# Reading the interface between a minibinder and a MerR regulator

The target is a MerR family transcriptional regulator from Staphylococcus.

Target sequence: MLNHGYFTPNEVSKVTSVSTRTLRYYHEIGLLVPSYIDANGYRYYHSQDITKLQTILFLRQLNLSLENIQDYFQQSITDKNAILEENYAQIIHQRNHLNQIIDYLNHHLINHRNEEINMDKFNQFDVNEQYDKEAALKYGDTDYYQSYKDNRTQWFYNKLD

Starting minibinder: MKKIKLSEKQLKYLEKQLEEIKKKPFGDSEFGKKKKKLAIEYAKEYLELKNKTFKSEEEADKYIESIKNDYKEEFEEIEKEEKKENS

Folding the sequences together gives this model.
């Protein structure tokens, strides 16, 4: 008999789109442990387990490995924020590069549709160059991507100020 | 702590469950396709158990039962939906 506030693996799977096989794997590696396991081995999740799963899925979207996500949960709030800041900067960099690609493709498809793509033109295409220049001026090369090994050194810059 | 593989009895049980999953008649409807896809996914999970280690025979039994219960619940849900559409 289920207690109020507990969910089966199938119910969690429907809400989160995470397979029951993945839930079993997360349990096995200790990343997400069900709040209750009955005598027959049947697993039941509480709402806080679902919240933790949602956090795991979000961190996966930031490209953290499962090992890094396990480490994340063990960190202080200050160290958690340092991890998030580093990944935020990486996401901004990826967005800027995708915008460069999008802008080049738009230009090519509108103006040069009957020609081969031109990598010299692509390399000259300015996508968010202003942000990169401002970040370099504000933080310097040594502080920004390669500052240091403990990842708690801040080199965060405001996204777009 | 020493980890063990599945016992011969557990392997025999697993192979029986795997064969029963593979032999199920699913039909050609959209519901039949859903049931077949589900069966394939759980058959893969069962096959992986042959190489898996456990802390005890009891832990292994619980692990096998959790897979079986998840499959049964999902399969029964598809059949319930199928009966609603056909009634």
């Amino acid at each position: 008999m289920l207690n109020h506030g507990y969910f089966t693996p199938n119910e969690v799977s429907k809400v989160t789109s995470v397979s029951t096989r993945t839930l079993r794997y997360y349990h096995e590696i200790g990343l997400l442990v069900p709040s209750y396991i009955d005598a027959n081995g049947y697993r039941y999740y509480h709402s806080q387990d679902i919240t933790k799963l949602q956090t795991i899925l979000f961190l996966r979207q930031l490209n953290l490995s499962l090992e890094n996500i396990q480490d994340y949960f063990q960190q202080s709030i200050t160290d958690k924020n340092a991890i998030l800041e580093e990944n935020y900067a990486q996401i901004i960099h990826q967005r800027n590069h995708l915008n460069q690609i999008i802008d080049y493709l738009n230009h090519h498809l509108i103006n040069h549709r009957n020609e081969e793509i031109n990598m010299d033109k692509f390399n000259q295409f300015d996508v968010n160059e202003q942000y990169d220049k401002e970040a370099a001026l504000k933080y310097g090369d040594t502080d920004y991507y390669q500052s240091y090994k403990d990842n708690r050194t801040q080199w965060f810059y405001n996204k777009l100020d | 702590m020493k980890k063990i593989k599945l016992s011969e009895k557990q392997l025999k049980y697993l192979e029986k469950q795997l064969e029963e999953i593979k032999k199920k008649p699913f039909g050609d409807s959209e519901f039949g396709k859903k049931k077949k896809k589900l069966a394939i996914e759980y058959a893969k999970e069962y096959l992986e158990l042959k190489n898996k280690t456990f802390k005890s025979e009891e832990e292994a039994d619980k692990y096998i039962e959790s897979i079986k219960n998840d499959y049964k619940e999902e399969f029964e849900e598809i059949e319930k939906e199928e009966k609603k559409e056909n009634s």

All structures and binding effects described here are computed predictions, not laboratory measurements.

## Helices 2 and 3 and the target's arginines

What happens if we make the replacement N69Q in the binder's helix 3? The modelled interaction gets stronger, and this mutant becomes the baseline, the design we build on and compare against. Both side chains rest against target Y42, so the contacts alone do not explain the gain. Glutamine's extra methylene may give its amide a more useful reach.

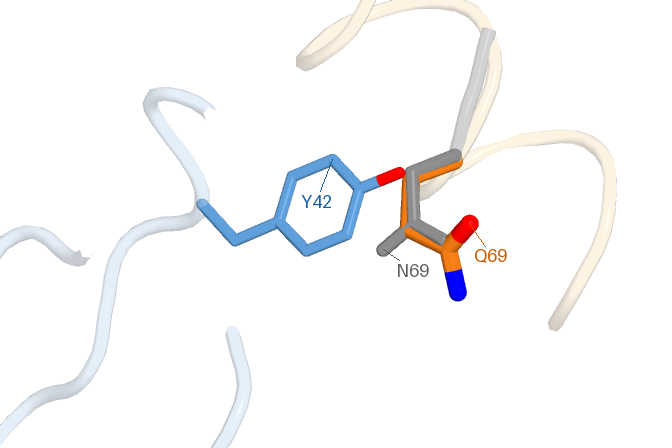
N69Q beside target Y42, with the old side chain in gray, the new one in orange and the target in blue. The close-ups each come from a single predicted structure, whose polar contacts are dashed; the discussion ignores those that don't recur across predictions.

Does glutamine suit the next position, as D70Q? Predicted affinity falls sharply. Binder D70 forms salt bridges with target R24 and R43, touches P9 and T20, and makes a backbone hydrogen bond to N10. The mutant cannot be placed reliably on the target, which suggests that a short, negative side chain matters beside these arginines. We keep D70.

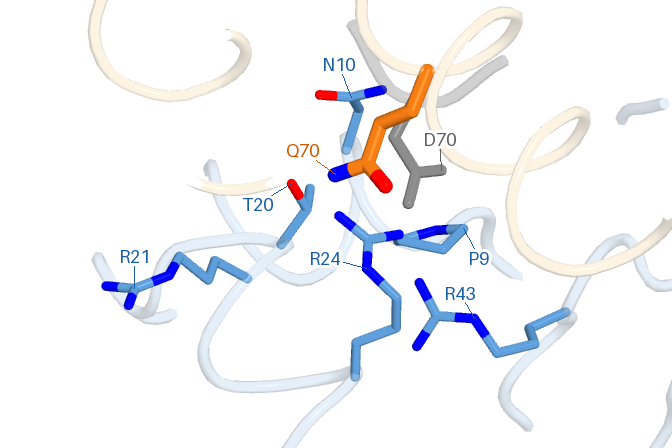
D70Q laid onto the baseline pose, with target P9, N10, T20, R21, R24 and R43.

How about E45D in helix 2 together with E65Q in helix 3? The pair is predicted to weaken binding and is set aside. Binder E45 lies against target R21 and pairs with R24, while binder E65 only grazes target N40 and Y42. Aspartate may be too short to preserve the salt bridge, but the mutant's placement is uncertain and neither replacement is tested alone.

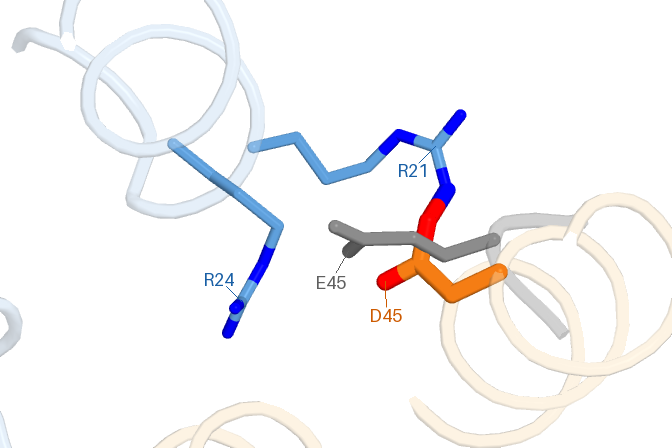
E45D with target R21 and R24.

What follows from combining E48K in helix 2 with I67M and Q69D in helix 3? The predicted effect is strongly negative, so the baseline stands. No dependable bound arrangement emerges. In the baseline, binder E48 pairs with target R21, binder I67 touches target R24, and binder Q69 meets target Y42. Lysine facing an arginine could turn attraction into repulsion, although any of the replacements may contribute.

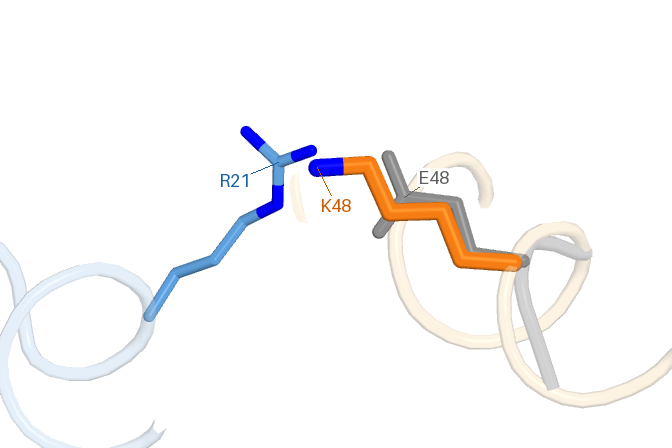
E48K superimposed on the baseline pose, next to target R21.

## Around target Y42, and a binder loop

Can helix 3 trade a charge for a small hydrophobic group, with E65V? This is predicted to strengthen binding, and V65 joins the baseline. Where glutamate skims target N40 and Y42, valine settles against G41 and Y42, plausibly because a compact nonpolar group fits beside a glycine and an aromatic ring.

Other contacts shift too. The binder's own Y42 gains a hydrogen bond to target T20, and binder E45 gains a salt bridge to target R21. Binder S66 now touches target R24 but loses a hydrogen bond to R43, while binder D70 gives up its contacts with target P9 and N10.

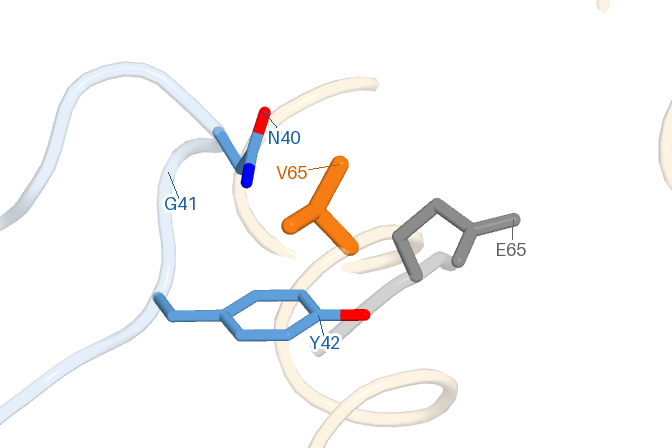
E65V with target N40, G41 and Y42.

What does P25D do in a loop of the binder? Predicted affinity stays about the same, and we retain proline. Neither residue makes lasting contact with the target, so the added charge probably has nothing to pair with.

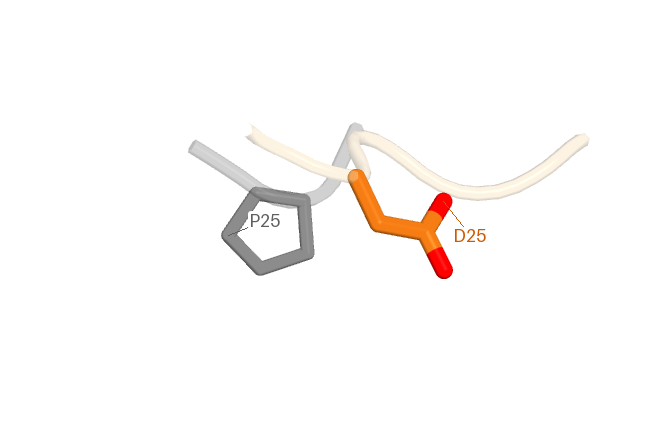
P25D, with no target residue near enough to be drawn.

What if we now shorten binder position 69 with Q69N? The modelled interaction gets much weaker, and Q69 stays. In the current baseline, glutamine nestles among target P9, Y42 and R43 and hydrogen bonds to both the backbone and the side chain of R43. The asparagine mutant has no trustworthy placement, perhaps because its amide falls short of those partners. The loss exceeds the earlier gain from N69Q, suggesting that a residue's value depends on its surroundings.

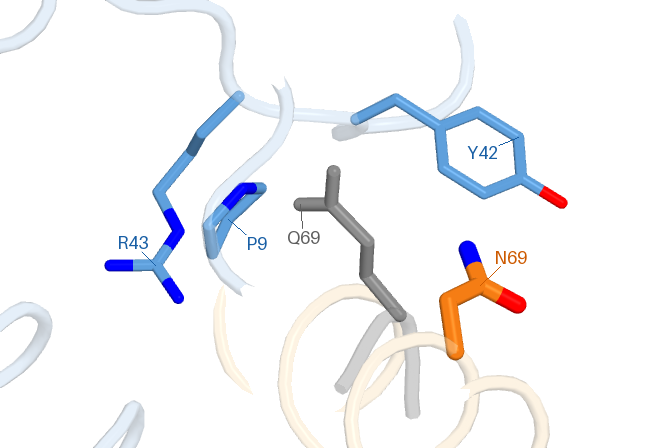
Q69N with target P9, Y42 and R43.

## Along helix 3, from target K14 to E28

Does it matter if E77Q removes a charge farther along helix 3? The replacement is predicted to be tolerated, with no clear change, and the baseline keeps E77. Glutamate hydrogen bonds to target N10 and lies against K14 in a salt bridge, whereas glutamine merely brushes K14. One reading is that this ion pair adds little, as often happens when water competes for the charges.

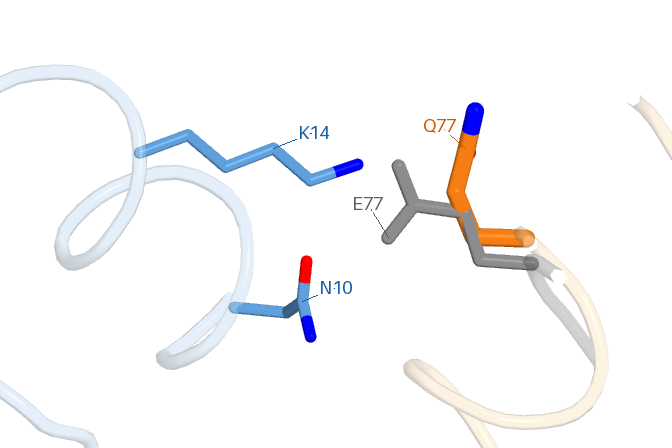
E77Q with target N10 and K14.

What do Y63F and S66D do together in helix 3? Predicted affinity rises, and both are carried forward. Binder Y63 hardly reaches target R24 and E28, while phenylalanine, lacking the hydroxyl, sits against E28. Binder D66 preserves serine's contacts with target R24 and R43, including the backbone hydrogen bond to R43, and adds a salt bridge to that arginine. Closer packing and charge pairing are both plausible causes, and this mutant cannot separate them.

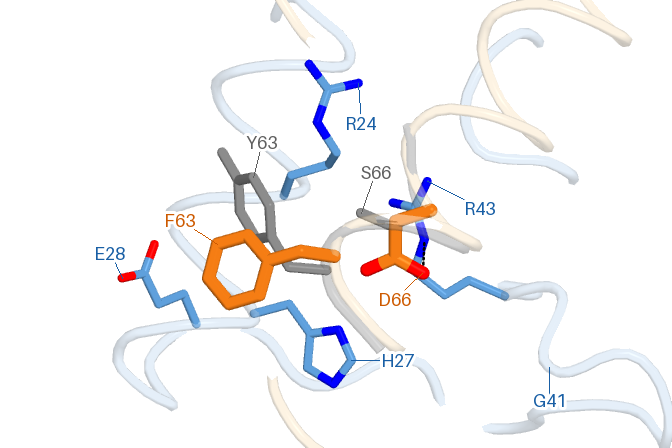
S66D and Y63F with target R24, H27, E28, G41 and R43.

And if we combine T53S in a binder loop with E59K and K62M in helix 3? The combination is predicted to be advantageous and becomes the baseline. None of the outgoing residues holds a steady contact at this stage. Binder S53 and K59 come just within reach of target E28, and binder M62 lies across target H27 and E28. Elsewhere, binder F63 and D70 gain packing against target R24, and binder D66 gains a hydrogen bond to target H27. Methionine's flexible, nonpolar chain is an appealing explanation, but the credit belongs to the set.

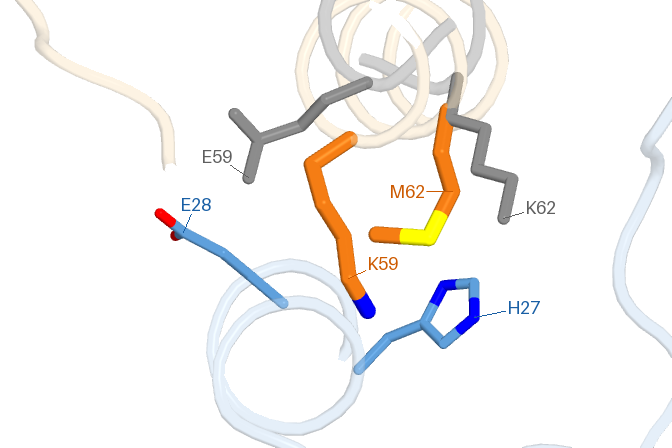
K62M and E59K with target H27 and E28.

## Facing the target strand from G41 to R43

With target R43 nearby, how does Q69D fare on its own? It is predicted to be severely damaging and is dropped. The model finds no convincing way to seat the mutant. Aspartate is shorter than glutamine and lacks its hydrogen-bond donor, so it probably cannot reproduce the fit against target P9, Y42 and R43. This replacement might also account for the loss in the earlier mutant that contained it, though the baseline differs.

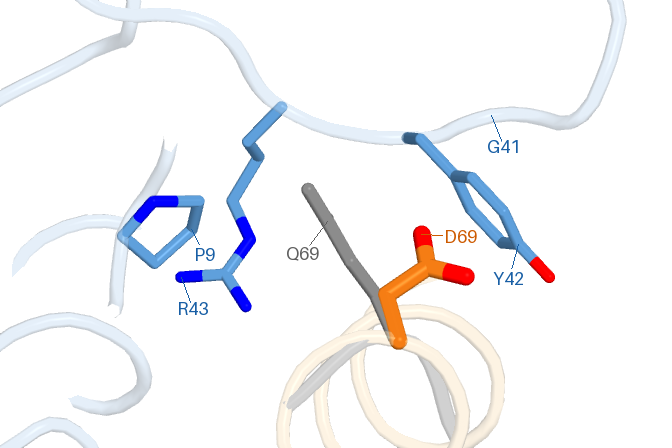
Q69D placed on the baseline pose, with target P9, G41, Y42 and R43.

What comes of restoring starting residues in helix 3 through M62K, D66S and Q69N? Predicted affinity falls steeply, and none is adopted. Binder K62 lets go of target H27 and E28. Binder S66 still touches target R24 and R43, but without aspartate's salt bridge and hydrogen bonds. Binder N69 remains on target Y42, yet leaves P9 and R43 and bonds to the backbone of N40 and G41.

New contacts from binder D70 to target P9, and from binder E73 to target T8 and N10, apparently do not compensate. The binder also loses its Y42 hydrogen bond, its E45 salt bridge to target R21 and its V65 contact with target Y42. Given its earlier result alone, Q69N probably contributes.

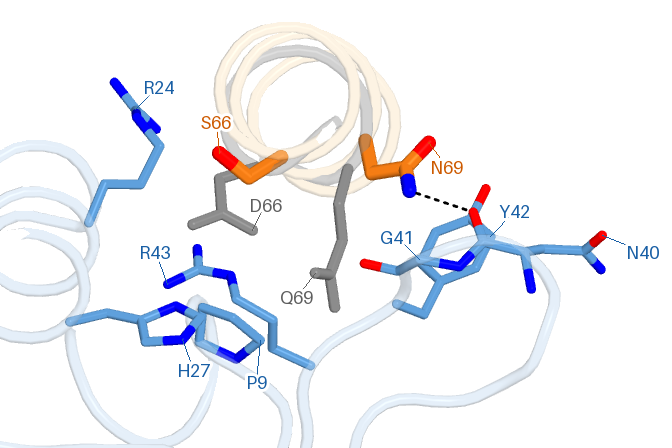
Q69N and D66S with target P9, R24, H27, N40, G41, Y42 and R43.

Would an aromatic ring suit this site, as Q69F? The replacement is predicted to weaken binding greatly, so glutamine remains. Phenylalanine lies along target N40, G41 and Y42, leaving P9 and R43, and its ring cannot supply the amide's hydrogen bonds. Binder E73 picks up target T8 and N10, but binder F63 loses target R24, binder V65 loses target Y42, and binder D66 loses its backbone bond to target R43. Taken together, the mutants at 69 suggest a need for both glutamine's length and its polar tip.

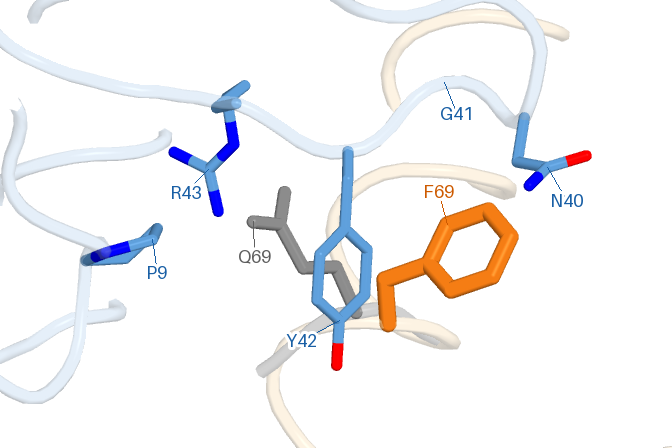
Q69F with target P9, N40, G41, Y42 and R43.

## The helices on either side of target R24

What happens when the binder's own tyrosine in helix 2 is replaced, as Y42R? The predicted effect is negative, and we keep tyrosine. Arginine maintains the hydrogen bond to target T20 but brings a positive charge close to target R24. Repulsion may explain the result, along with the lost packing of binder E45 on target R21 and of binder F63 on target R24.

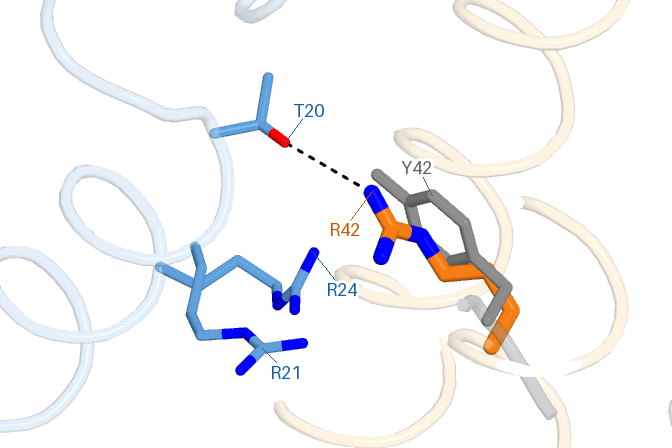
Binder replacement Y42R with target T20, R21 and R24.

How does the design respond to E45K in helix 2 plus V65A in helix 3? The modelled interaction gets far weaker, leaving the baseline unchanged. The mutant's bound position is unresolved, so we reason from the old contacts. Lysine cannot replace glutamate's salt bridges to target R21 and R24, and alanine offers less surface than valine to target G41 and Y42. Either or both could be responsible.

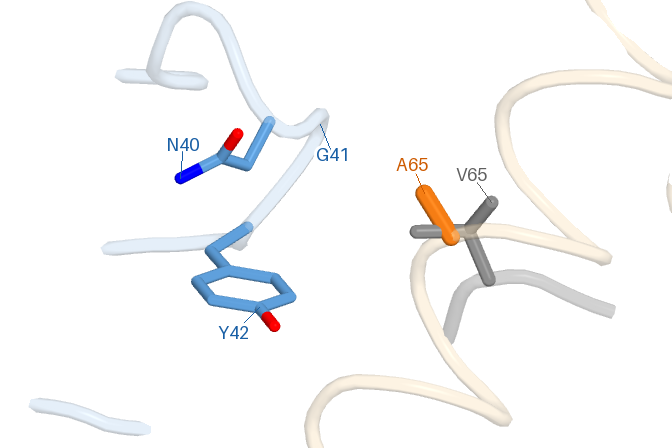
V65A with target N40, G41 and Y42.

What does histidine bring to helix 3 in D66H? Predicted affinity falls, and D66 is retained. Histidine touches target R24, H27 and R43 and keeps the backbone hydrogen bond to R43, but the salt bridge to R43 and the hydrogen bond to H27 disappear. Binder M62 also slips off target H27, and binder F63 and D70 lose their packing against target R24. A small acid seems to suit this spot better than a bulkier, mostly neutral ring.

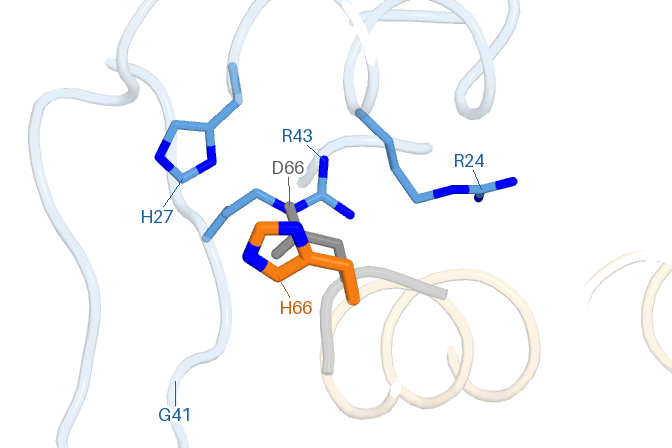
D66H with target R24, H27, G41 and R43.

## The whole interface

The best design carries T53S, E59K, K62M, Y63F, E65V, S66D and N69Q. Its predicted binding is far stronger than that of the starting design, and its interface is modelled with confidence.

Final minibinder: MKKIKLSEKQLKYLEKQLEEIKKKPFGDSEFGKKKKKLAIEYAKEYLELKNKSFKSEEKADMFIVDIKQDYKEEFEEIEKEEKKENS

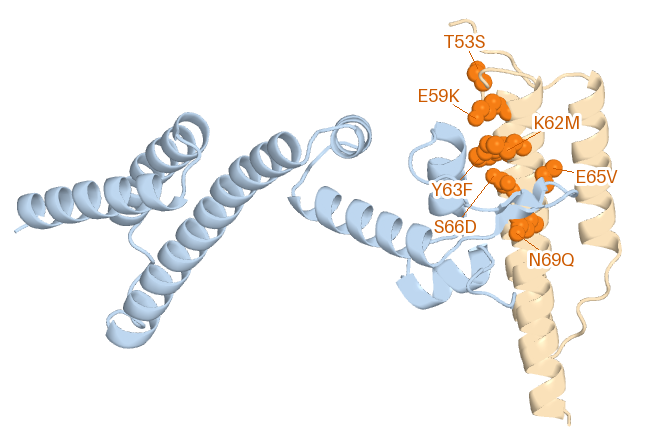
The final complex, with the target in pale blue, the binder in pale orange and side chains that differ from the start as orange spheres.

So what does this target want from a binder? The predictions favor acids facing its arginines: binder D70 at target R24 and R43, and binder D66 at target R43. Binder E45 and E48 extend that pattern to target R21, although they are only tested in combinations. At binder position 69, the preference is for glutamine, whose amide reaches target R43.

Around this polar center, the predictions favor nonpolar packing, with binder V65 against target G41 and Y42. Binder M62 near target H27 and E28, and binder F63 near target R24 and E28, fit the same pattern on evidence from grouped replacements. Charge at binder positions 25 and 77 appears to matter little.

The models argue against neutralizing binder D70, placing histidine at 66, or substituting asparagine, aspartate or phenylalanine at 69. They also discourage positive charge near target R21 and R24, most directly at binder position 42 and more tentatively at 45 and 48.